Reading a minibinder interface on a Beggiatoa Xcc1710-like protein

The starting design is a helical minibinder of 64 residues, modelled against an Xcc1710-like domain-containing protein from Beggiatoa. All structures and changes in binding described here come from computation, and none has been checked by experiment.

Target sequence, possibly one domain of the protein: MMKLHLDGADNIYFVQAYDHDSVTIREKRYCDNLLVMPKRLEIWTATAFAALTIADFSLLTTWKPEVVLLGTADKLRFPPTEILSSLIQQGIGVEVMDRYAACRTFNILVAEGRDVAAALLFH

Starting binder sequence: SVPALRRRYEEIYQILKRAYRRLARELLEEGLIDEEEAREVATPTPQFRRDAERVFEELEREAQ

The predicted pose of the binder on its target:
């Protein structure tokens, strides 16, 4: 288990720890695919990277983060162009990275006061 | 408008570049990566930028 050092407001979601199949946020361990922003957290309906659709991002298009960090087990995979185009047209940035990098980058951006989302896929 | 979306995307990219530098420093200090790996982490991959450029080019064509 990787535990992260956090300097931030207590009413903001930060990733406290992660391992191969989970993340810990506000003392709760999540093993499900997850959407998280500074003040929002939901179990994500997406099932796997290979099955991603535009509809899987509907909640994020409602939340309208500045950028989505799509955290996967395989950082060499990229979402279909239609998904990228849909998010870009709504002014939402998208970056793909492994889940561990996504957790750390999320915390960094949250600490800077950015309205960032992490979309975490465990497979 | 497409020009406005391009500007927003570039602003987000600059924010991410700074975050990637901090990520690289954090991982290096924790002994999880070496200096060569840290340079790669701090520099986002060009493929994602090319994919976004293709999207913008299509949007520009459709706006004609």
């Amino acid at each position: 288990m990787m535990k992260l050092h956090l300097d931030g407001a207590d009413n903001i979601y930060f990733v406290q720890a992660y391992d191969h199949d989970s993340v810990t946020i506000r003392e709760k361990r999540y093993c499900d695919n997850l959407l998280v922003m500074p003040k929002r957290l939901e179990i994500w309906t997406a099932t796997a990277f290979a099955a991603l659709t535009i509809a899987d991002f509907s909640l994020l298009t409602t939340w309208k983060p500045e950028v989505v960090l799509l955290g996967t087990a395989d950082k060499l995979r990229f979402p279909p162009t239609e998904i990228l185009s849909s998010l870009i047209q709504q002014g939402i940035g998208v970056e793909v990275m492994d889940r561990y990098a996504a957790c750390r980058t999320f915390n960094i951006l949250v600490a800077e006061g950015r309205d960032v989302a992490a979309a975490l896929l465990f497979h | 408008s497409v020009p406005a979306l391009r500007r927003r995307y570039e602003e987000i990219y600059q924010i991410l570049k700074r975050a990637y530098r901090r990520l690289a420093r954090e991982l290096l200090e924790e002994g999880l990566i070496d200096e060569e790996e840290a340079r790669e982490v701090a520099t986002p991959t060009p493929q994602f930028r090319r994919d976004a450029e293709r999207v913008f080019e299509e949007l520009e064509r459709e706006a004609q």

The binder holds on mainly through its first and third helices. In helix 1, Ile12, Leu16 and Tyr20 lie across the target's strands, at Val67, Gly93, Glu95 and Met97. Further along, the binder's Arg22 pairs with the target's Glu112, and its Glu26 and Glu30 pair with the target's Arg104. Helix 3 covers the target's Phe78 and the helical stretch from Ser85 to Gln89. Each variant carries one or more swaps in the binder and is compared with the running best, initially this design.

1. Does swapping Ile12 to Ser, in helix 1, raise or lower affinity for the target? Result: neither; predicted affinity is about the same. Isoleucine rests against the target's Val67 and Gly93, while the small, polar serine only grazes them and Glu66. New contacts elsewhere, including the binder's Tyr9 with the target's Ile88, may make up the difference. The starting design stays the running best.

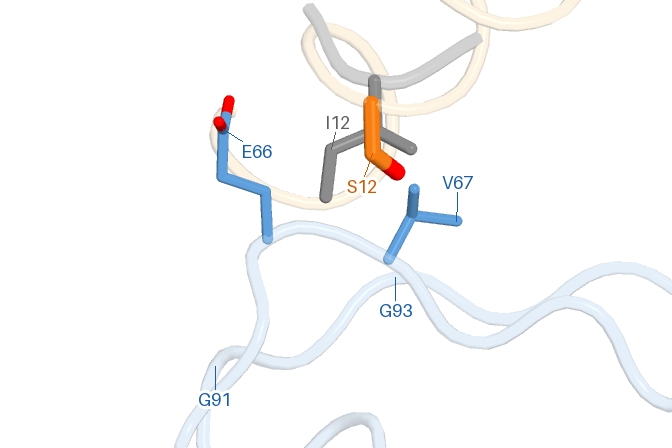
Ile12 to Ser beside the target's Glu66, Val67, Gly91 and Gly93, with the old side chain gray, the new one orange and target residues blue. These views use one predicted model apiece and draw its polar contacts as dashes; the discussion ignores those that don't recur across predictions.

2. Is Tyr20 to Pro, in helix 1, likely to harm binding? Result: yes, the predicted harm is large. Tyrosine hydrogen-bonds to the target's Glu95 and leans on Met97. With proline the binder settles differently, this position meets the target's Thr105 and Leu109 instead, and the binder's Leu16 and Ala19 lose contacts. Proline cannot donate the backbone hydrogen bond a helix needs, so a disturbed helix is a plausible cause. The swap is dropped.

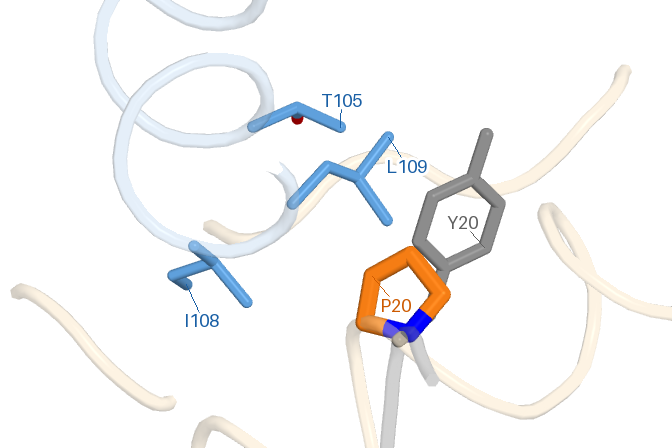
Tyr20 to Pro near the target's Thr105, Ile108 and Leu109, with the old binder overlaid on the new pose.

3. How would you classify Leu5 to Glu with Glu26 to Lys, both in helix 1: affinity-enhancing, affinity-reducing or neutral? Result: strongly affinity-reducing in the prediction. Originally Leu5 touches the target's Gln89, and Glu26 forms a salt bridge with the target's Arg104. The variant cannot be placed reliably, so its contacts are unknown. Lysine facing arginine could turn attraction into repulsion, but either swap may be responsible, and both are dropped.

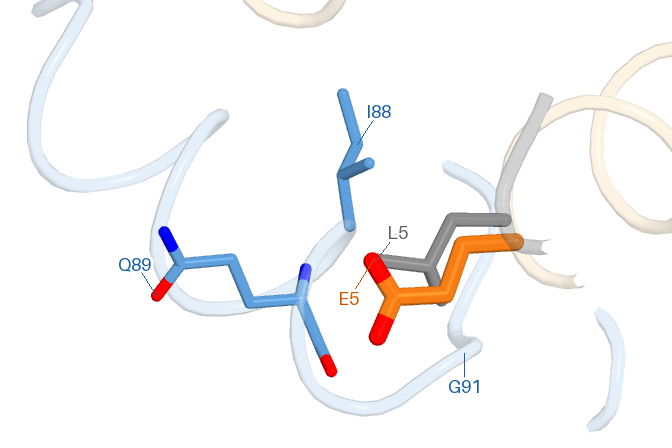
Leu5 to Glu, with the target's Ile88, Gln89 and Gly91.

4. Does the variant with Glu26 to Asp in helix 1 and Phe48 to Tyr in helix 3 lose affinity? Result: no, predicted affinity is preserved. The shorter aspartate gives up the bridge to the target's Arg104 and just brushes Ile108. Tyrosine keeps phenylalanine's contacts with the target's Phe78, Val94 and Glu95, adding Leu84 and a hydrogen bond to the Val94 backbone. The effects may cancel, or both may be small. Neither swap is kept.

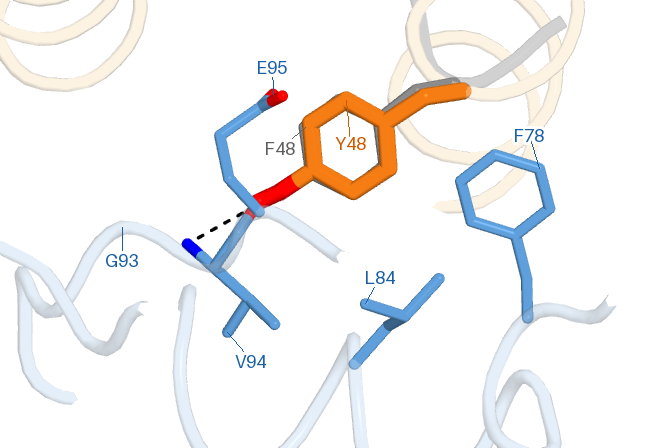
Phe48 to Tyr among the target's Phe78, Leu84, Gly93, Val94 and Glu95.

5. Does the Tyr20 to Asp variant gain or lose affinity? Result: neither; computed affinity hardly moves. The hydrogen bond to the target's Glu95 and the contact with Met97 vanish, and a negative charge now sits near that glutamate. This looks unfavorable, though new contacts from the binder's Tyr9, Leu23 and Thr45 may compensate. Tyrosine appears dispensable, which supports blaming the backbone for the proline result. The running best is unchanged.

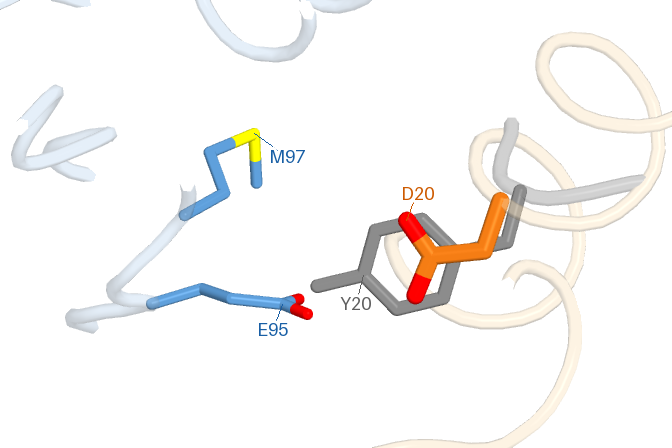
Tyr20 to Asp beside the target's Glu95 and Met97.

6. Is Ala52 to Leu, in helix 3, likely to be harmful? Result: no, it is predicted to be beneficial. Alanine only just reaches the target's Ile88, whereas leucine extends toward Leu84, Val94 and Glu95 too, though all lightly. The binder's Tyr9 gains a hydrogen bond to the target's Val94 backbone and its Phe48 reaches Val96, while Leu5, Ile12 and Leu16 each give up some contact. The benefit may come from better filling of a largely hydrophobic patch, or from this resettling. This variant becomes the running best.

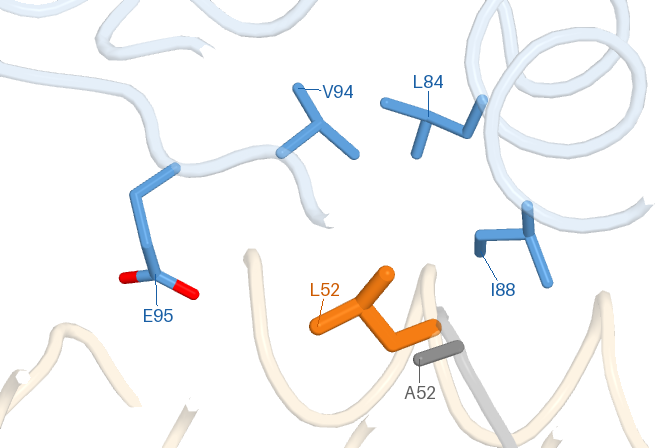
Ala52 to Leu, with the target's Leu84, Ile88, Val94 and Glu95.

7. Would you call Leu16 to Tyr, in helix 1, affinity-enhancing, affinity-reducing or neutral? Result: affinity-reducing, by a large predicted margin. Both side chains lie against the target's Glu95, and the binder's Leu5 and Ile12 even recover contacts, so the contacts do not explain the drop. The ring may be too bulky for this spot over the target's strands. Leucine stays.

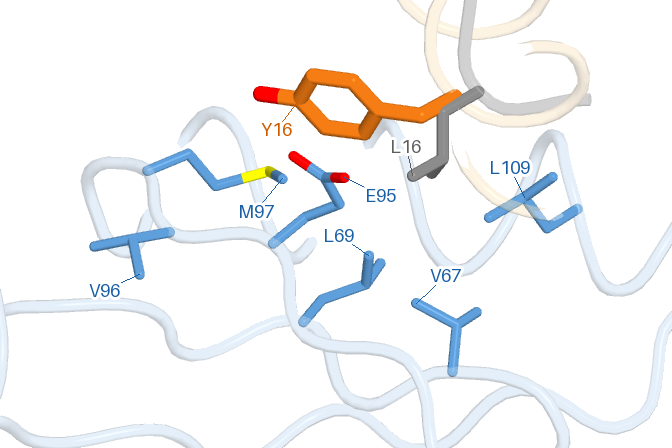
Leu16 to Tyr, with the target's Val67, Leu69, Glu95, Val96, Met97 and Leu109.

8. Does Gln47 to Glu, in helix 3, cost affinity? Result: no, modelled affinity holds. Glutamate has nearly the shape of glutamine and rests on the target's Phe78 in the same way, so the added charge seems tolerated. The model also gains a salt bridge from the binder's Arg22 to the target's Glu112, with no net benefit. The swap is not carried forward.

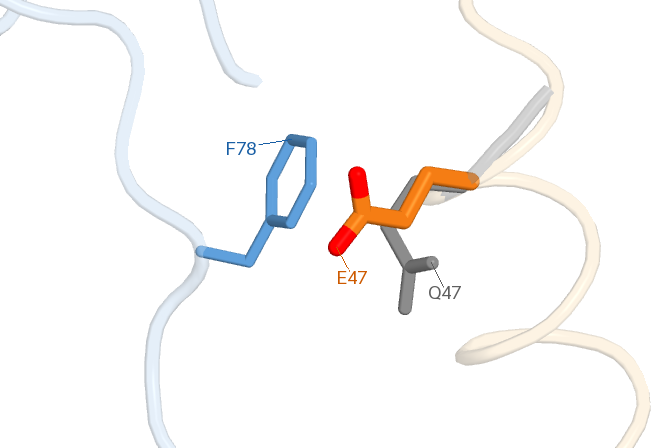
Gln47 to Glu next to the target's Phe78.

9. With Tyr20 to Lys in helix 1 and Phe48 to Val in helix 3, does affinity rise or fall? Result: it is predicted to rise. Lysine replaces the hydrogen bond to the target's Glu95 with a salt bridge and still lies along Met97, a pairing that suits its charged tip and greasy stem. Valine keeps the target's Phe78 and Val96 but lets go of Leu84, Val94 and Glu95. Elsewhere, the binder's Leu16 regains the target's Val67 and its Tyr9 loses the bond to Val94. Neither swap is tested alone, so the credit belongs to the pair. Both join Leu52 in the new running best.

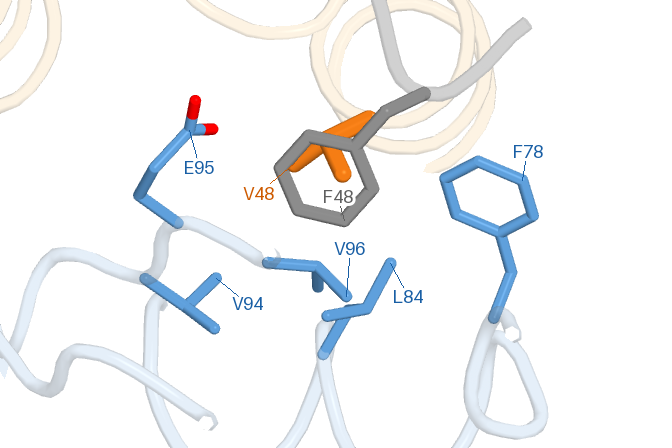
Phe48 to Val, with the target's Phe78, Leu84, Val94, Glu95 and Val96.

10. Is Ala19 to Leu together with Glu30 to Tyr, both in helix 1, likely to harm binding? Result: yes, severely so in the prediction. Ala19 sits against the target's Leu109, and Glu30 forms a salt bridge with its Arg104. No trustworthy bound arrangement emerges for the variant. Leucine may crowd a close fit, and tyrosine removes a charge partner, but the two effects cannot be separated. Both swaps are discarded.

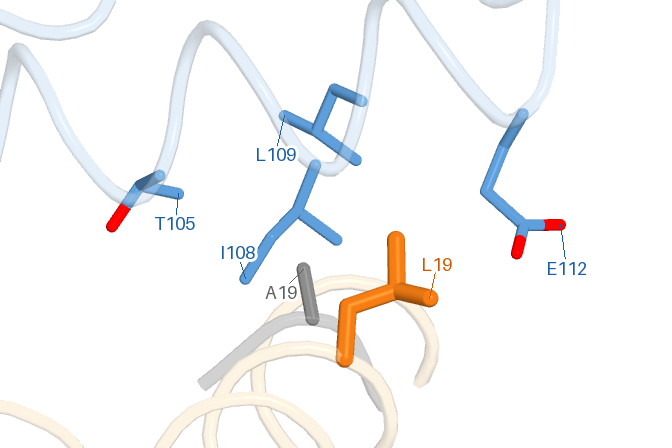
Ala19 to Leu, with the target's Thr105, Ile108, Leu109 and Glu112.

11. Is Arg22 to Gln in helix 1, combined with Gln47 to Glu in helix 3, enhancing, reducing or neutral? Result: neutral for predicted affinity. Gln22 keeps arginine's contact with the target's Ile108 but loses the salt bridge to Glu112, and Glu47 stays on the target's Phe78. The lost bridge may matter little, or a new one between the binder's Arg8 and the target's Glu66 may offset it. The running best stands.

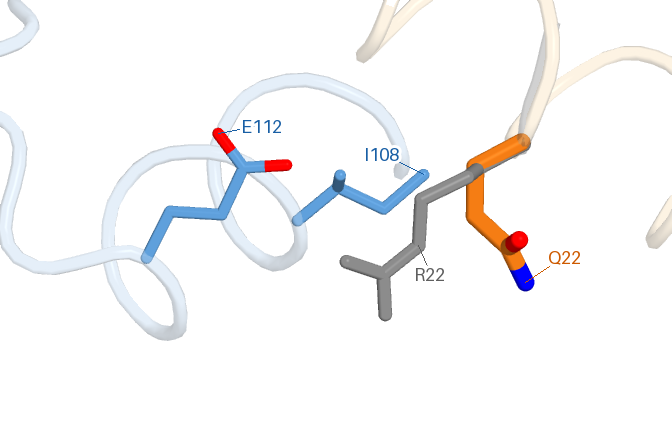
Arg22 to Gln beside the target's Ile108 and Glu112.

12. Does Leu16 to Tyr lose affinity now that Lys20 and Val48 are present? Result: yes, affinity is predicted to fall, though less steeply than in variant 7. Leucine touches the target's Val67 and Glu95, while tyrosine leaves Val67 and spreads over Leu69, Glu95 and Met97. The binder's Lys20, one turn away, loses both its salt bridge to Glu95 and its contact with Met97. The ring seems to displace its neighbor, which fits the idea of limited room here. Leucine is retained.

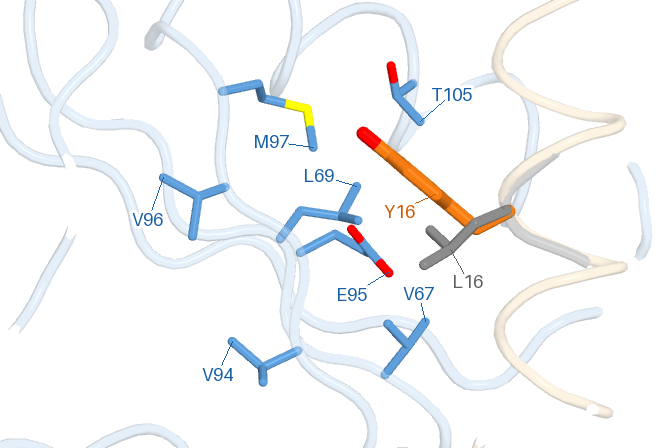
Leu16 to Tyr, with the target's Val67, Leu69, Val94, Glu95, Val96, Met97 and Thr105.

13. Does the Leu16 to Ile variant gain or lose affinity? Result: neither; expected affinity is essentially level. Isoleucine matches leucine in size and keeps its contacts with the target's Val67 and Glu95, and the binder's Lys20 stays by Glu95. A medium aliphatic side chain appears to fit in either shape. The swap is not adopted.

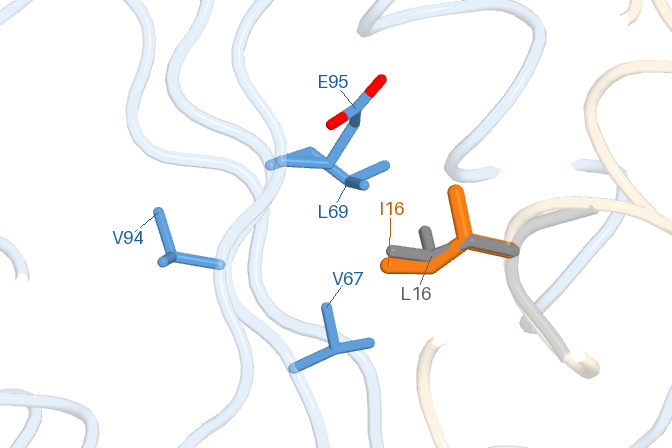
Leu16 to Ile, with the target's Val67, Leu69, Val94 and Glu95.

14. Is Gln47 to Leu, in helix 3, likely to be harmful? Result: yes, a large loss is predicted. Leucine touches the target's Phe78 just as glutamine does. The binder's Asp51 loses the target's Thr81, while its Arg8 and Val55 gain contacts, which hardly accounts for so big a change. Since glutamate is tolerated, the position may prefer a polar tip. Glutamine stays.

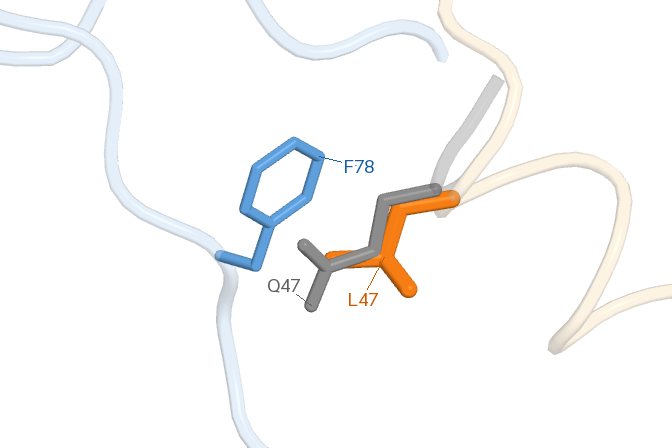
Gln47 to Leu next to the target's Phe78.

15. How would you class Arg18 to Lys, in helix 1: enhancing, reducing or neutral? Result: neutral, as computed. Arginine forms a salt bridge with the target's Glu112 but also sits near the like charge of its Arg114. Lysine makes only slight contact with Glu112, so an attraction and a repulsion may fade together. The running best is unchanged.

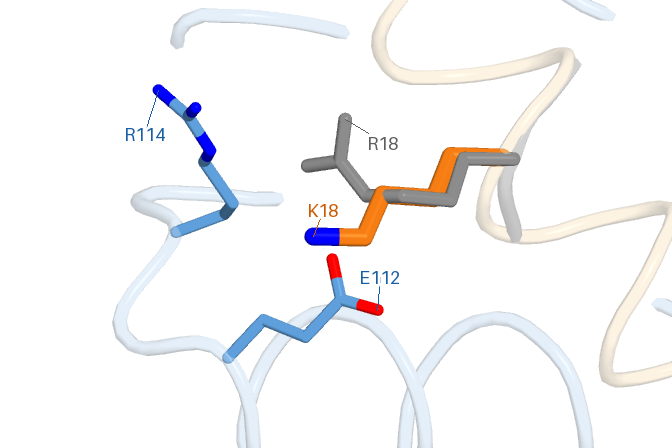
Arg18 to Lys beside the target's Glu112 and Arg114.

16. Does Leu52 to Ala, restoring the starting residue, lose affinity? Result: no, predicted affinity is maintained. Leucine now nestles against the target's Leu84, Ile88 and Val94, whereas alanine merely skims Leu84 and Ile88. The binder's Asp51 also loses contacts, while its Arg8 and Val55 gain some. The benefit seen in variant 6 therefore seems to depend on context, and is not evident alongside Lys20 and Val48. Leucine remains in the running best.

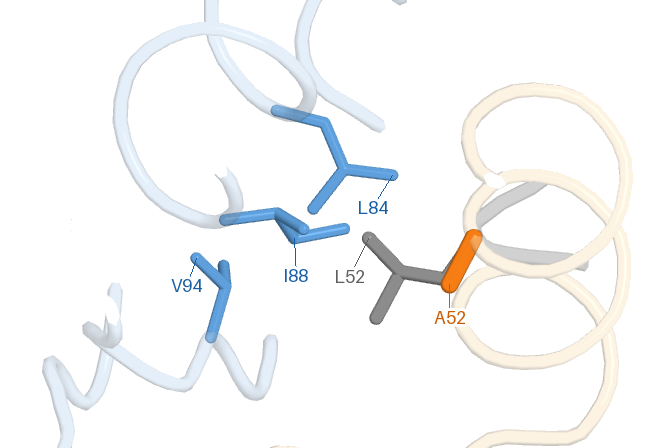
Leu52 to Ala, with the target's Leu84, Ile88 and Val94.

17. Does Phe56 to Ile, in helix 3, raise or lower affinity? Result: neither; the prediction is about the same. Both side chains rest on the target's Ile88, which suggests that this hydrophobic contact needs no aromatic ring. The swap is not kept.

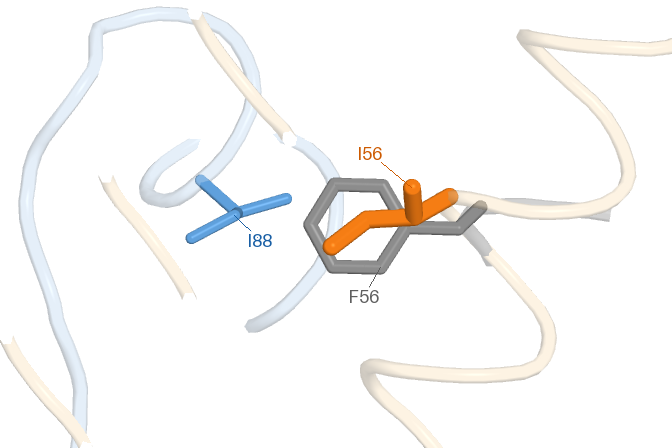
Phe56 to Ile next to the target's Ile88.

The overall best is variant 9, which differs from the start by Tyr20 to Lys, Phe48 to Val and Ala52 to Leu. It is predicted to bind far better than the starting design, and its interface is modelled with confidence.

Final binder sequence: SVPALRRRYEEIYQILKRAKRRLARELLEEGLIDEEEAREVATPTPQVRRDLERVFEELEREAQ

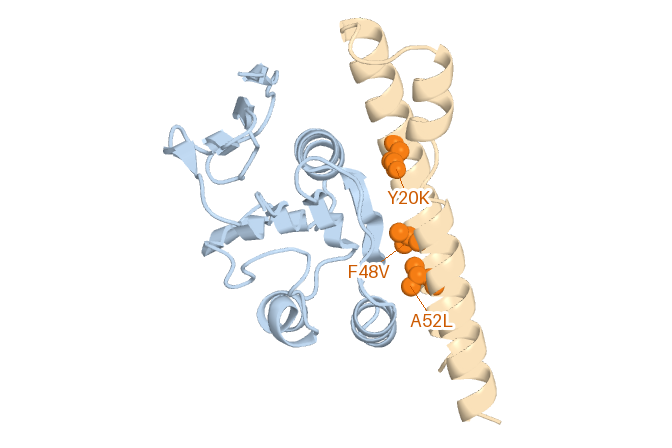
The whole final complex, with the target pale blue, the binder pale orange and the side chains that differ from the start as orange spheres.

What does this target want from a binder? Along helix 1, the predictions favor leucine or isoleucine at binder position 16, over the target's Val67 and Glu95. They also favor lysine at 20, facing the target's Glu95 and Met97, as tested together with valine at 48 against its Phe78 and Val96. In helix 3 they favor glutamine or glutamate at 47, beside the target's Phe78. Leucine at 52 covers the target's Leu84, Ile88 and Val94, although alanine does about as well in the final setting, and either phenylalanine or isoleucine serves at 56. The final model also has the binder's loop residue Thr45 hydrogen-bonding to the target's Glu95 and the Val96 backbone, a role no swap tests.

Binder positions 12, 18 and 22 appear more forgiving. The predictions argue against proline at 20, tyrosine at 16 and leucine at 47. They also disfavor Glu5 with Lys26, and Leu19 with Tyr30. Each of those pairs removes an acidic partner of the target's Arg104, so keeping acids at 26 and 30 is the cautious choice, though neither swap is isolated as the cause.